The starting design is a 122-residue nanobody, and its target is the protein annotated KWG Leptospira, from an unclassified Chryseobacterium.

Target sequence, possibly a single domain: MPSFGMVEKEKEIIPIKYDGIGRFFGEGLVPAKVNEKWGFIDKKGKEVLPFKYDFAYKFSSGLACVEIDKKRGFIDKTGKVVIPIIYDETGAIFDNDEMEVEKDGRKFYIDKTGKEIE

Starting nanobody: QVQLVESGGGLVQAGGSLRLSCAASGSGFTIIARGWYRQAPGKQRELVAVINGAGSTKYADSVEGRSTISSDNAKNTVYLQLSSLKPEDTAVYYCNALVADLDLGDEVAMYWGQGTQVTVSS

Predicted complex (target, then binder):
Amino acid sequence: MPSFGMVEKEKEIIPIKYDGIGRFFGEGLVPAKVNEKWGFIDKKGKEVLPFKYDFAYKFSSGLACVEIDKKRGFIDKTGKVVIPIIYDETGAIFDNDEMEVEKDGRKFYIDKTGKEIE
Amino acid sequence: QVQLVESGGGLVQAGGSLRLSCAASGSGFTIIARGWYRQAPGKQRELVAVINGAGSTKYADSVEGRSTISSDNAKNTVYLQLSSLKPEDTAVYYCNALVADLDLGDEVAMYWGQGTQVTVSS
Repeated sequence: MPSFGMVEKEKEIIPIKYDGIGRFFGEGLVPAKVNEKWGFIDKKGKEVLPFKYDFAYKFSSGLACVEIDKKRGFIDKTGKVVIPIIYDETGAIFDNDEMEVEKDGRKFYIDKTGKEIE
Repeated sequence: QVQLVESGGGLVQAGGSLRLSCAASGSGFTIIARGWYRQAPGKQRELVAVINGAGSTKYADSVEGRSTISSDNAKNTVYLQLSSLKPEDTAVYYCNALVADLDLGDEVAMYWGQGTQVTVSS
């Protein structure tokens, strides 16, 4: 029964070898999950950053939000921690180079270097 | 849009071999990974083999040692060679592709073929 394949419309991304995968690439990378840990792959599926984070957002403006042990921080595309992984809550994408975070019950804003702006 | 077309299925005797092909057509995408899944009647769809755009492969235990997945990136085609076929390999085999859609902001999308029947007689 030769016929053209049907495009799956209703969707849930079901990764071929990943337990999860982000919806969009950011700056050439997308978060992907293997064995309950998130890392980052490129558009050819090559592992660029290792699968070691409990949670990861896509890269935006050179930074990606990652989570380890229920704390959040930000890494650059080499995996270097730019904003320490110490916050109880963060956003994922900076707005006007600012982001509201929460640490120890206190909410405040930080810039892209992690300095408090208040 | 990506379209996937499988070929190479059919009836084969136990102990025989079979080569499945899956051609991807369309434009505006980059292949992250491609693979083969199969579904026997009354069973869940299961992974058979996967290959990513960098050539890394993974095989299900049930076919390891008697299957080979390969790709011809110039033709956007992935192949599955199965040997030492058993009646238990009887299933519909589905081609799958995970892509980055370059026209939609590099959105990750997954596509399936319609499937090709493989029947292994004893």

Structures and outcomes here are computed: a prediction, not an assay, settles each verdict. Numbering runs sequentially along each chain, and residues belong to the nanobody unless marked as the target's.

CDR3 lies along target R23 to F25, with backbone hydrogen bonds from D106 and V108. CDR2 hydrogen-bonds to the backbone of target K44 and G45, CDR1 rests against target F25 and K43, and framework Y37 meets target I16. Each step mutates the parent sequence, meaning the best design so far.

Q: D106 forms a salt bridge with target K43 and contacts target F25, while M110 lies against target I14 and P15. How does D106A with M110I fare against the parent sequence?

A: It is predicted to fare far worse, with no reliable bound arrangement. Alanine cannot keep the salt bridge and isoleucine lacks methionine's flexible reach, so either could be responsible.

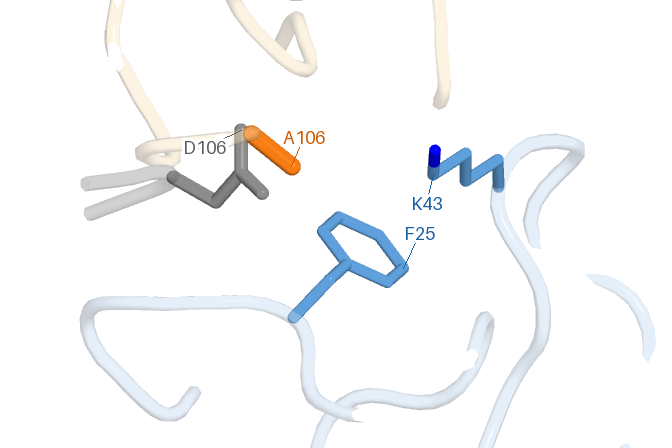
D106A beside target F25 and K43, with the old side chain gray, the new one orange and target residues blue. Each close-up shows one of several predicted models, with close polar atoms joined by dashes; some don't hold up in repeat predictions, and the text doesn't count them.

Q: N52 hydrogen-bonds to target G45, and E107 pairs with target R23 while touching target F24. Does N52I with E107V bind more or less avidly?

A: Far less avidly, by prediction, and its placement becomes uncertain. Both new side chains are hydrocarbons, so losing the hydrogen bond, the charge pair or both is a plausible cause.

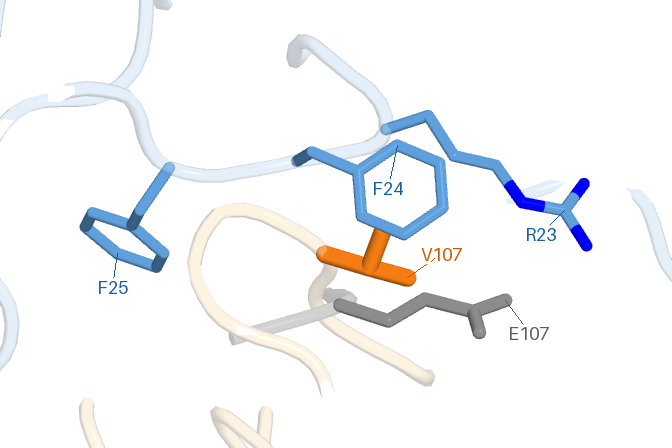
E107V overlaid on the parent pose, near target R23, F24 and F25.

Q: G53 makes a backbone hydrogen bond with target K44, and L102 grazes target K43. Would you expect G53R with L102R to help engagement?

A: No, it should greatly hinder it. No dependable complex emerges, but two added positive charges near target K43 and K44 may be repelled, and replacing glycine may strain CDR2.

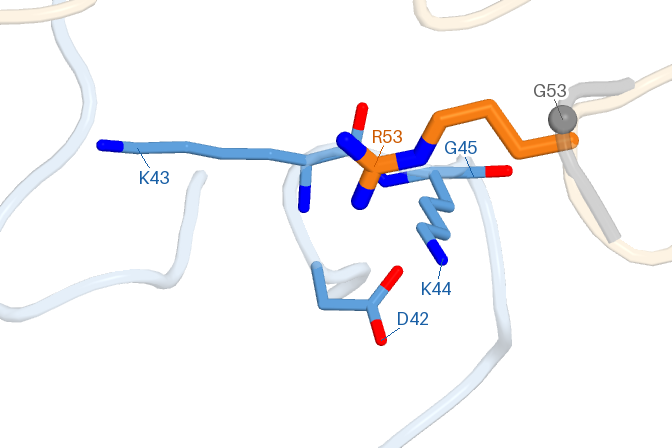
G53R overlaid on the parent pose, near target D42, K43, K44 and G45.

Q: G35 lightly brushes target I16, and A100 sits against target F25 and K43. Would G35N with A100V compromise the hold?

A: Yes, the predicted hold is weaker. Both mutations add bulk, but without a trustworthy bound structure, contacts cannot tell us which matters.

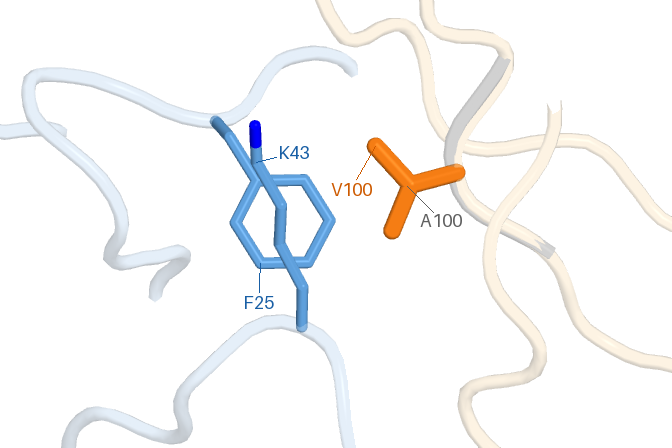
A100V overlaid on the parent pose, beside target F25 and K43.

Q: I31 only skims target K43 and K44, and Y111 has no consistent target contact. Would I31V with Y111A hurt the grip?

A: No, predicted binding holds about steady, and the parent sequence stays. V31 keeps the same light contacts, while the nanobody shifts and Y37 loses its packing against target I16. Neither trimmed side chain seems to carry much load.

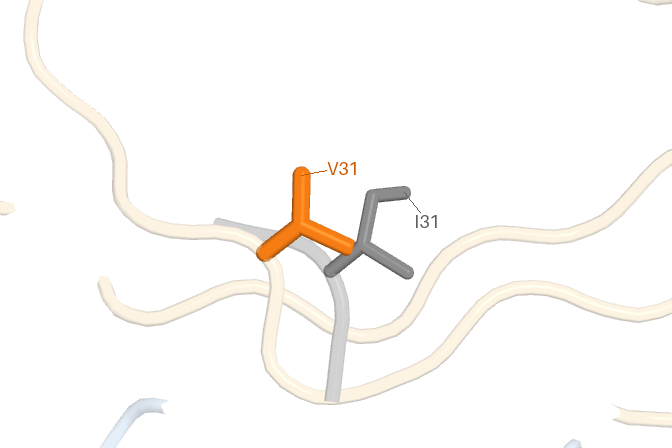
I31V, with no target residue close enough to draw.

Q: S56 just reaches target K17, and A100 rests on target F25 and K43. How does S56D with A100V fare?

A: Better, by prediction, and it becomes the parent sequence. V100 keeps both partners, and D56 grazes target I16. The nanobody shifts, bringing V50 and K58 against target I14, while T30, Y37 and D106 lose packing against target K43, I16 and F25, respectively.

Valine may fill its space better, and aspartate may suit this lysine-rich surface, though neither is tested alone. Since V100 is tolerated here, G35N looks the likelier cause of the earlier setback.

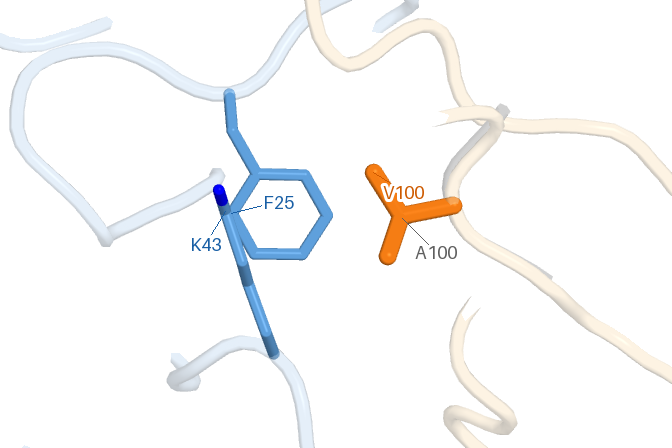
A100V beside target F25 and K43, with the old binder overlaid on the new pose.

Q: T30 now only brushes target K43, and R34 makes no lasting target contact. Does T30Q with R34M bind more or less avidly?

A: More avidly in the prediction, so both mutations carry forward. Q30 grazes target K43 and K44, and a shift takes the nanobody's K58 off target I14. The contacts do not explain the gain, although shedding a positive charge might help near so many lysines.

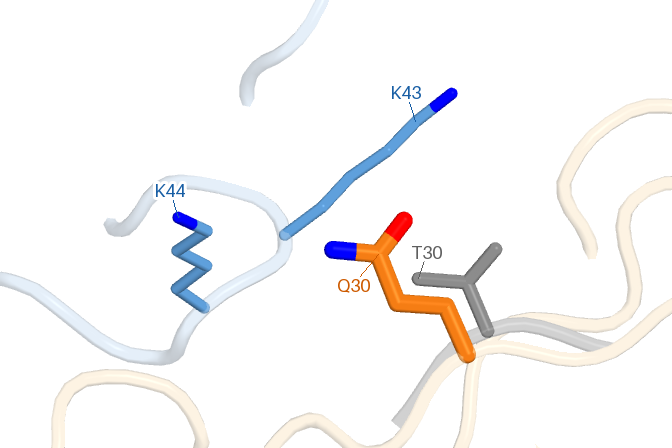
T30Q beside target K43 and K44.

Q: I31 sits at the fringe of target K43 and K44, and L104 at the fringe of target F24. Would you expect I31V with L104K to help engagement?

A: Yes, it is predicted to help, and both join the parent sequence. Their own contacts remain faint, but the nanobody shifts and M110 gains packing against target I13. The benefit may be indirect, and neither mutation can take sole credit.

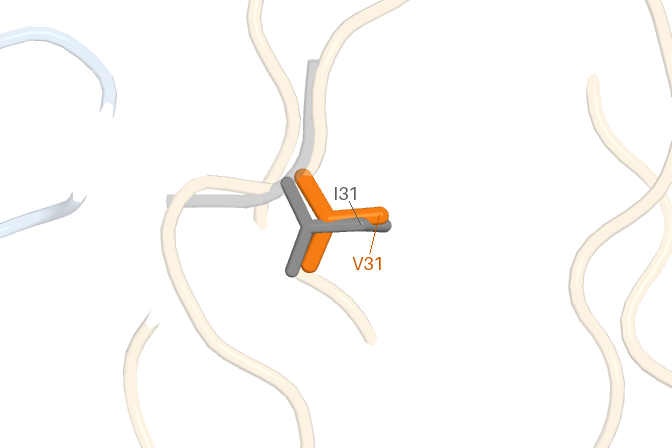
I31V with the old binder overlaid on the new pose, and no target residue close enough to draw.

Q: Q30 skims target K43 and K44, while N52 nestles against target G45 and hydrogen-bonds to its backbone. Would Q30L with N52S compromise the hold?

A: Yes, the computed hold weakens. L30 gains packing against target K43, but S52 only grazes target K44 and G45. Serine is probably too short to make asparagine's hydrogen bond.

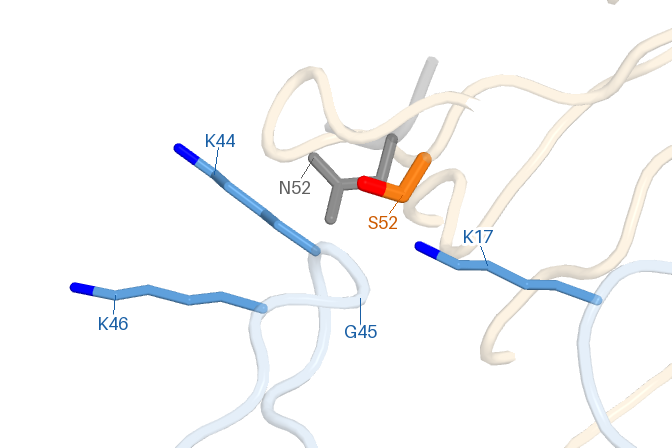
N52S among target K17, K44, G45 and K46.

Q: L102 brushes target K43, and M110 now lies against target M6, I13 and I14. Would L102G with M110D hurt the grip?

A: Yes, predicted binding weakens. Neither new residue keeps a stable contact. In the shifted complex, Q30 settles against target K43 and N96 leaves target I16. Aspartate seems poorly matched to methionine's hydrophobic patch, and glycine may also loosen CDR3.

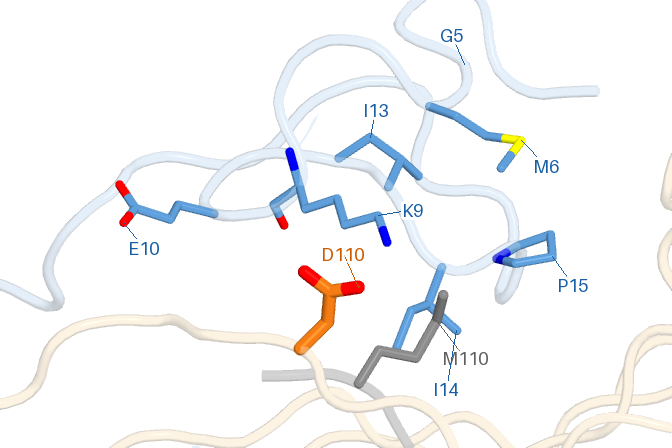
M110D with nearby target residues including M6, I13, I14 and P15.

Q: G35 just reaches target I16, and V100 contacts target F25 and K43. How does G35F with V100Y fare?

A: It is predicted to fare worse, despite new contacts. F35 meets target Y18, and Y100 keeps both partners. The nanobody shifts so that L47 meets target I16, N52 meets target K44 and D56 forms a salt bridge with target K46. However, N96 and M110 lose target I16 and I13, respectively. The added rings may push the nanobody out of a better fit.

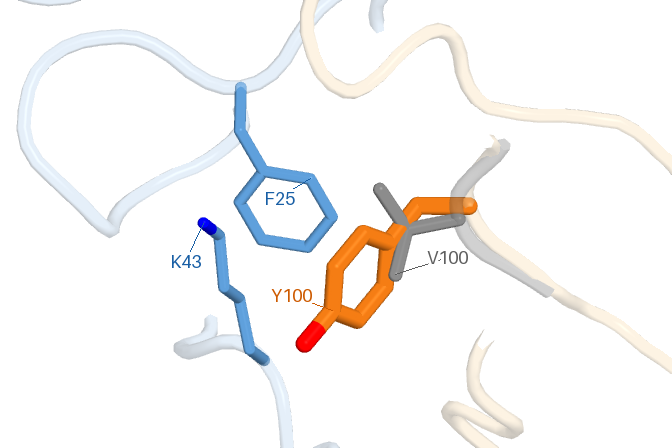
V100Y beside target F25 and K43, with the old binder overlaid on the new pose.

Q: G105 grazes target F24 and F25, while E107 pairs with target R23 and rests on target F24. Does G105W with E107M bind more or less avidly?

A: Far less avidly, by prediction, with no settled placement. Methionine cannot supply the salt bridge, echoing E107V, but a bulky tryptophan in place of glycine could also distort the loop.

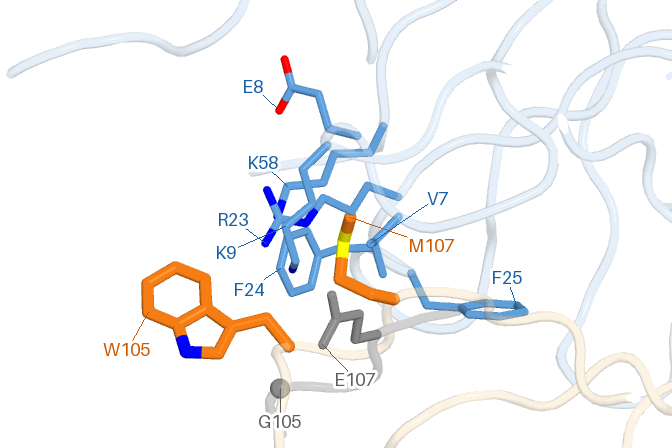
E107M and G105W overlaid on the parent pose, near target residues including R23, F24 and F25.

Q: I32 leans on target F25, and L98 on target Y18. Would you expect I32G with L98F to help engagement?

A: No, it is expected to hinder it severely, and the bound arrangement is unclear. Glycine removes a hydrophobic side chain from beside an aromatic ring, while phenylalanine may crowd the space leucine fills.

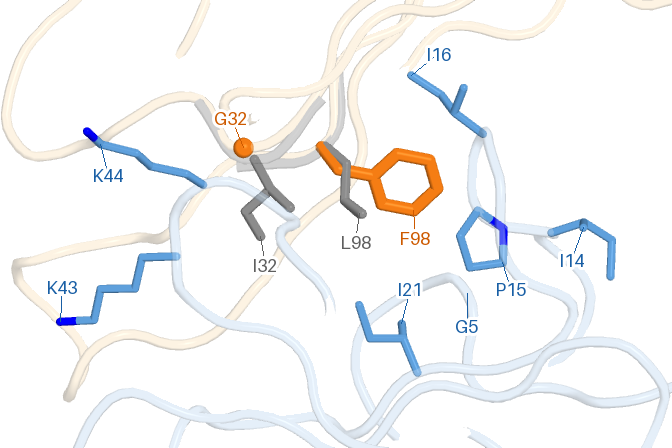
L98F and I32G overlaid on the parent pose, near target residues including I16, I21, K43 and K44.

Q: V100 touches target F25 and K43, and M110 covers target M6, I13 and I14. Would V100R with M110I compromise the hold?

A: Yes, the predicted hold is far weaker, with no reliable complex. Arginine may be repelled by target K43. M110I again accompanies a large loss, though again with a second suspect.

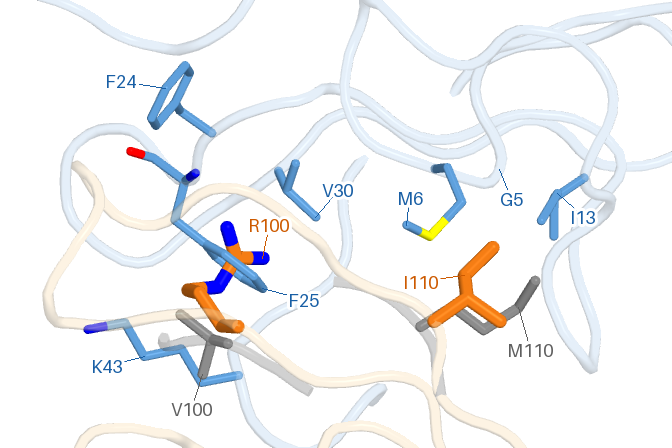
M110I and V100R overlaid on the parent pose, near target residues including M6, I13, F25 and K43.

Q: Q30 lightly contacts target K43 and K44, and M110 sits on target M6, I13 and I14. Would Q30K with M110P hurt the grip?

A: Yes, predicted binding weakens greatly. Neither replacement holds a contact, and a shift separates L98 from target Y18. Lysine may be repelled by the target's lysines, while proline lacks methionine's reach and may bend the backbone.

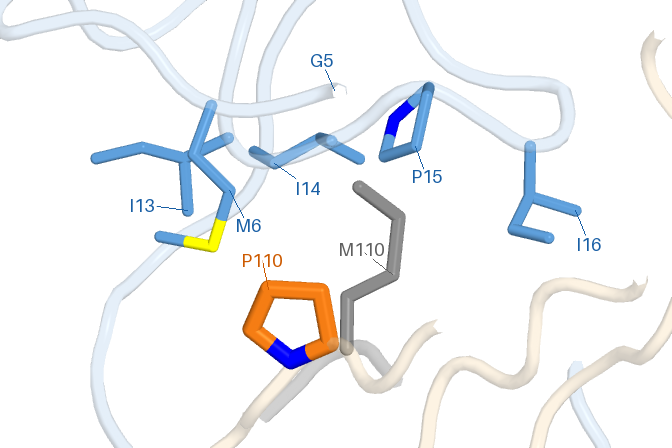
M110P with nearby target residues including M6, I13, I14 and P15.

Q: Q30 skims target K43 and K44, and A33 skims target I16. How does Q30L with A33F fare?

A: Worse, by prediction. L30 meets target K43, F33 meets target Y18, and a shift brings K58 onto target I16. Meanwhile N52, N96 and L98 lose their packing against target G45, I16 and Y18, respectively. The ring may displace L98, though Q30L has now appeared in two losing pairs.

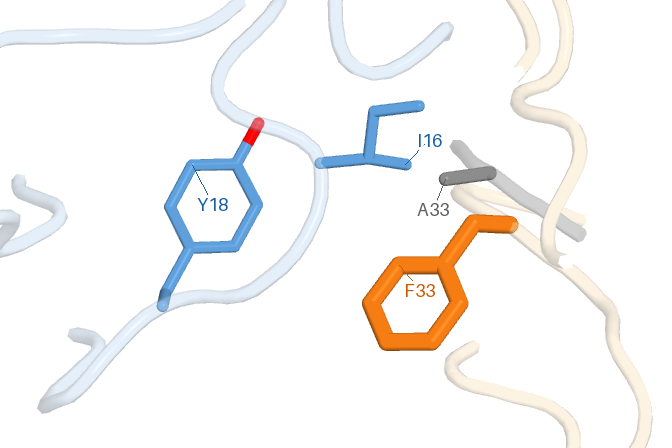
A33F beside target I16 and Y18.

Q: D56 grazes target K17 and K46, and M110 rests against target M6, I13 and I14. Does D56S with M110P bind more or less avidly?

A: Far less avidly in the prediction, with no dependable placement. Proline is the likelier cause, given the earlier loss with M110P, but restoring serine also removes a negative charge near two target lysines.

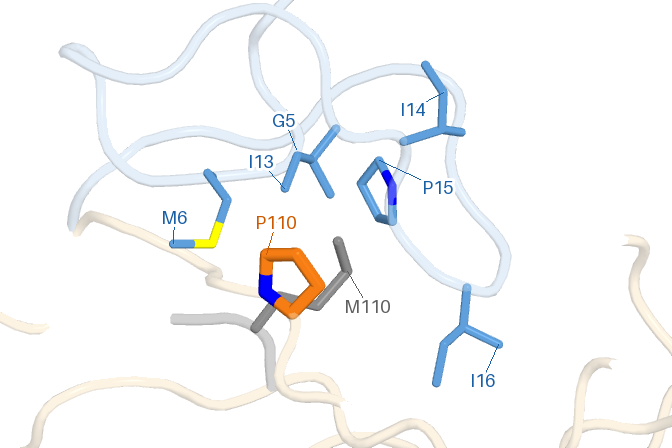
M110P overlaid on the parent pose, near target residues including M6, I13, I14 and P15.

The best design overall comes from the eighth step and carries T30Q, I31V, R34M, S56D, A100V and L104K. It is predicted to bind far better than the starting nanobody, and its interface is modelled with confidence.

Final sequence: QVQLVESGGGLVQAGGSLRLSCAASGSGFQVIAMGWYRQAPGKQRELVAVINGAGDTKYADSVEGRSTISSDNAKNTVYLQLSSLKPEDTAVYYCNALVVDLDKGDEVAMYWGQGTQVTVSS

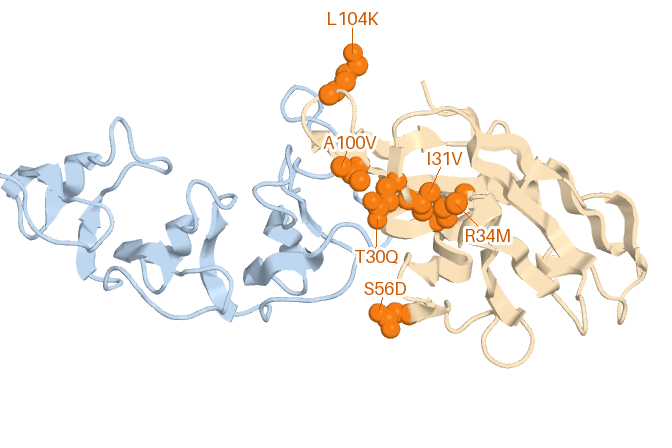
The whole final complex, with the target pale blue, the binder pale orange and side chains that differ from the start as orange spheres.

The predictions favor a binder that combines backbone pairing, acidic side chains and moderately sized hydrophobic ones. G53 and A54 pair with the backbone of target K44, D106 with target F25, and V108 with target R23. The side chains of N52 and Y37 hydrogen-bond to target G45 and I16, while acidic D106 and E107 complement target K43 and R23. For packing, the favored arrangement puts I32, V100 and V108 around target F25, L98 on target Y18, V50 and N96 on target I16, and a long, flexible M110 across target M6, I13 and I14.

Because the mutations come in pairs, lessons about single positions remain inferences. The predicted gains come from changes at the edges of the interface, along with a modest enlargement at position 100. The predictions argue against removing the salt bridges, replacing N52 or M110, adding positive charge at 30, 53, 100 or 102, or fitting aromatic rings into 33, 35, 98, 100 or 105.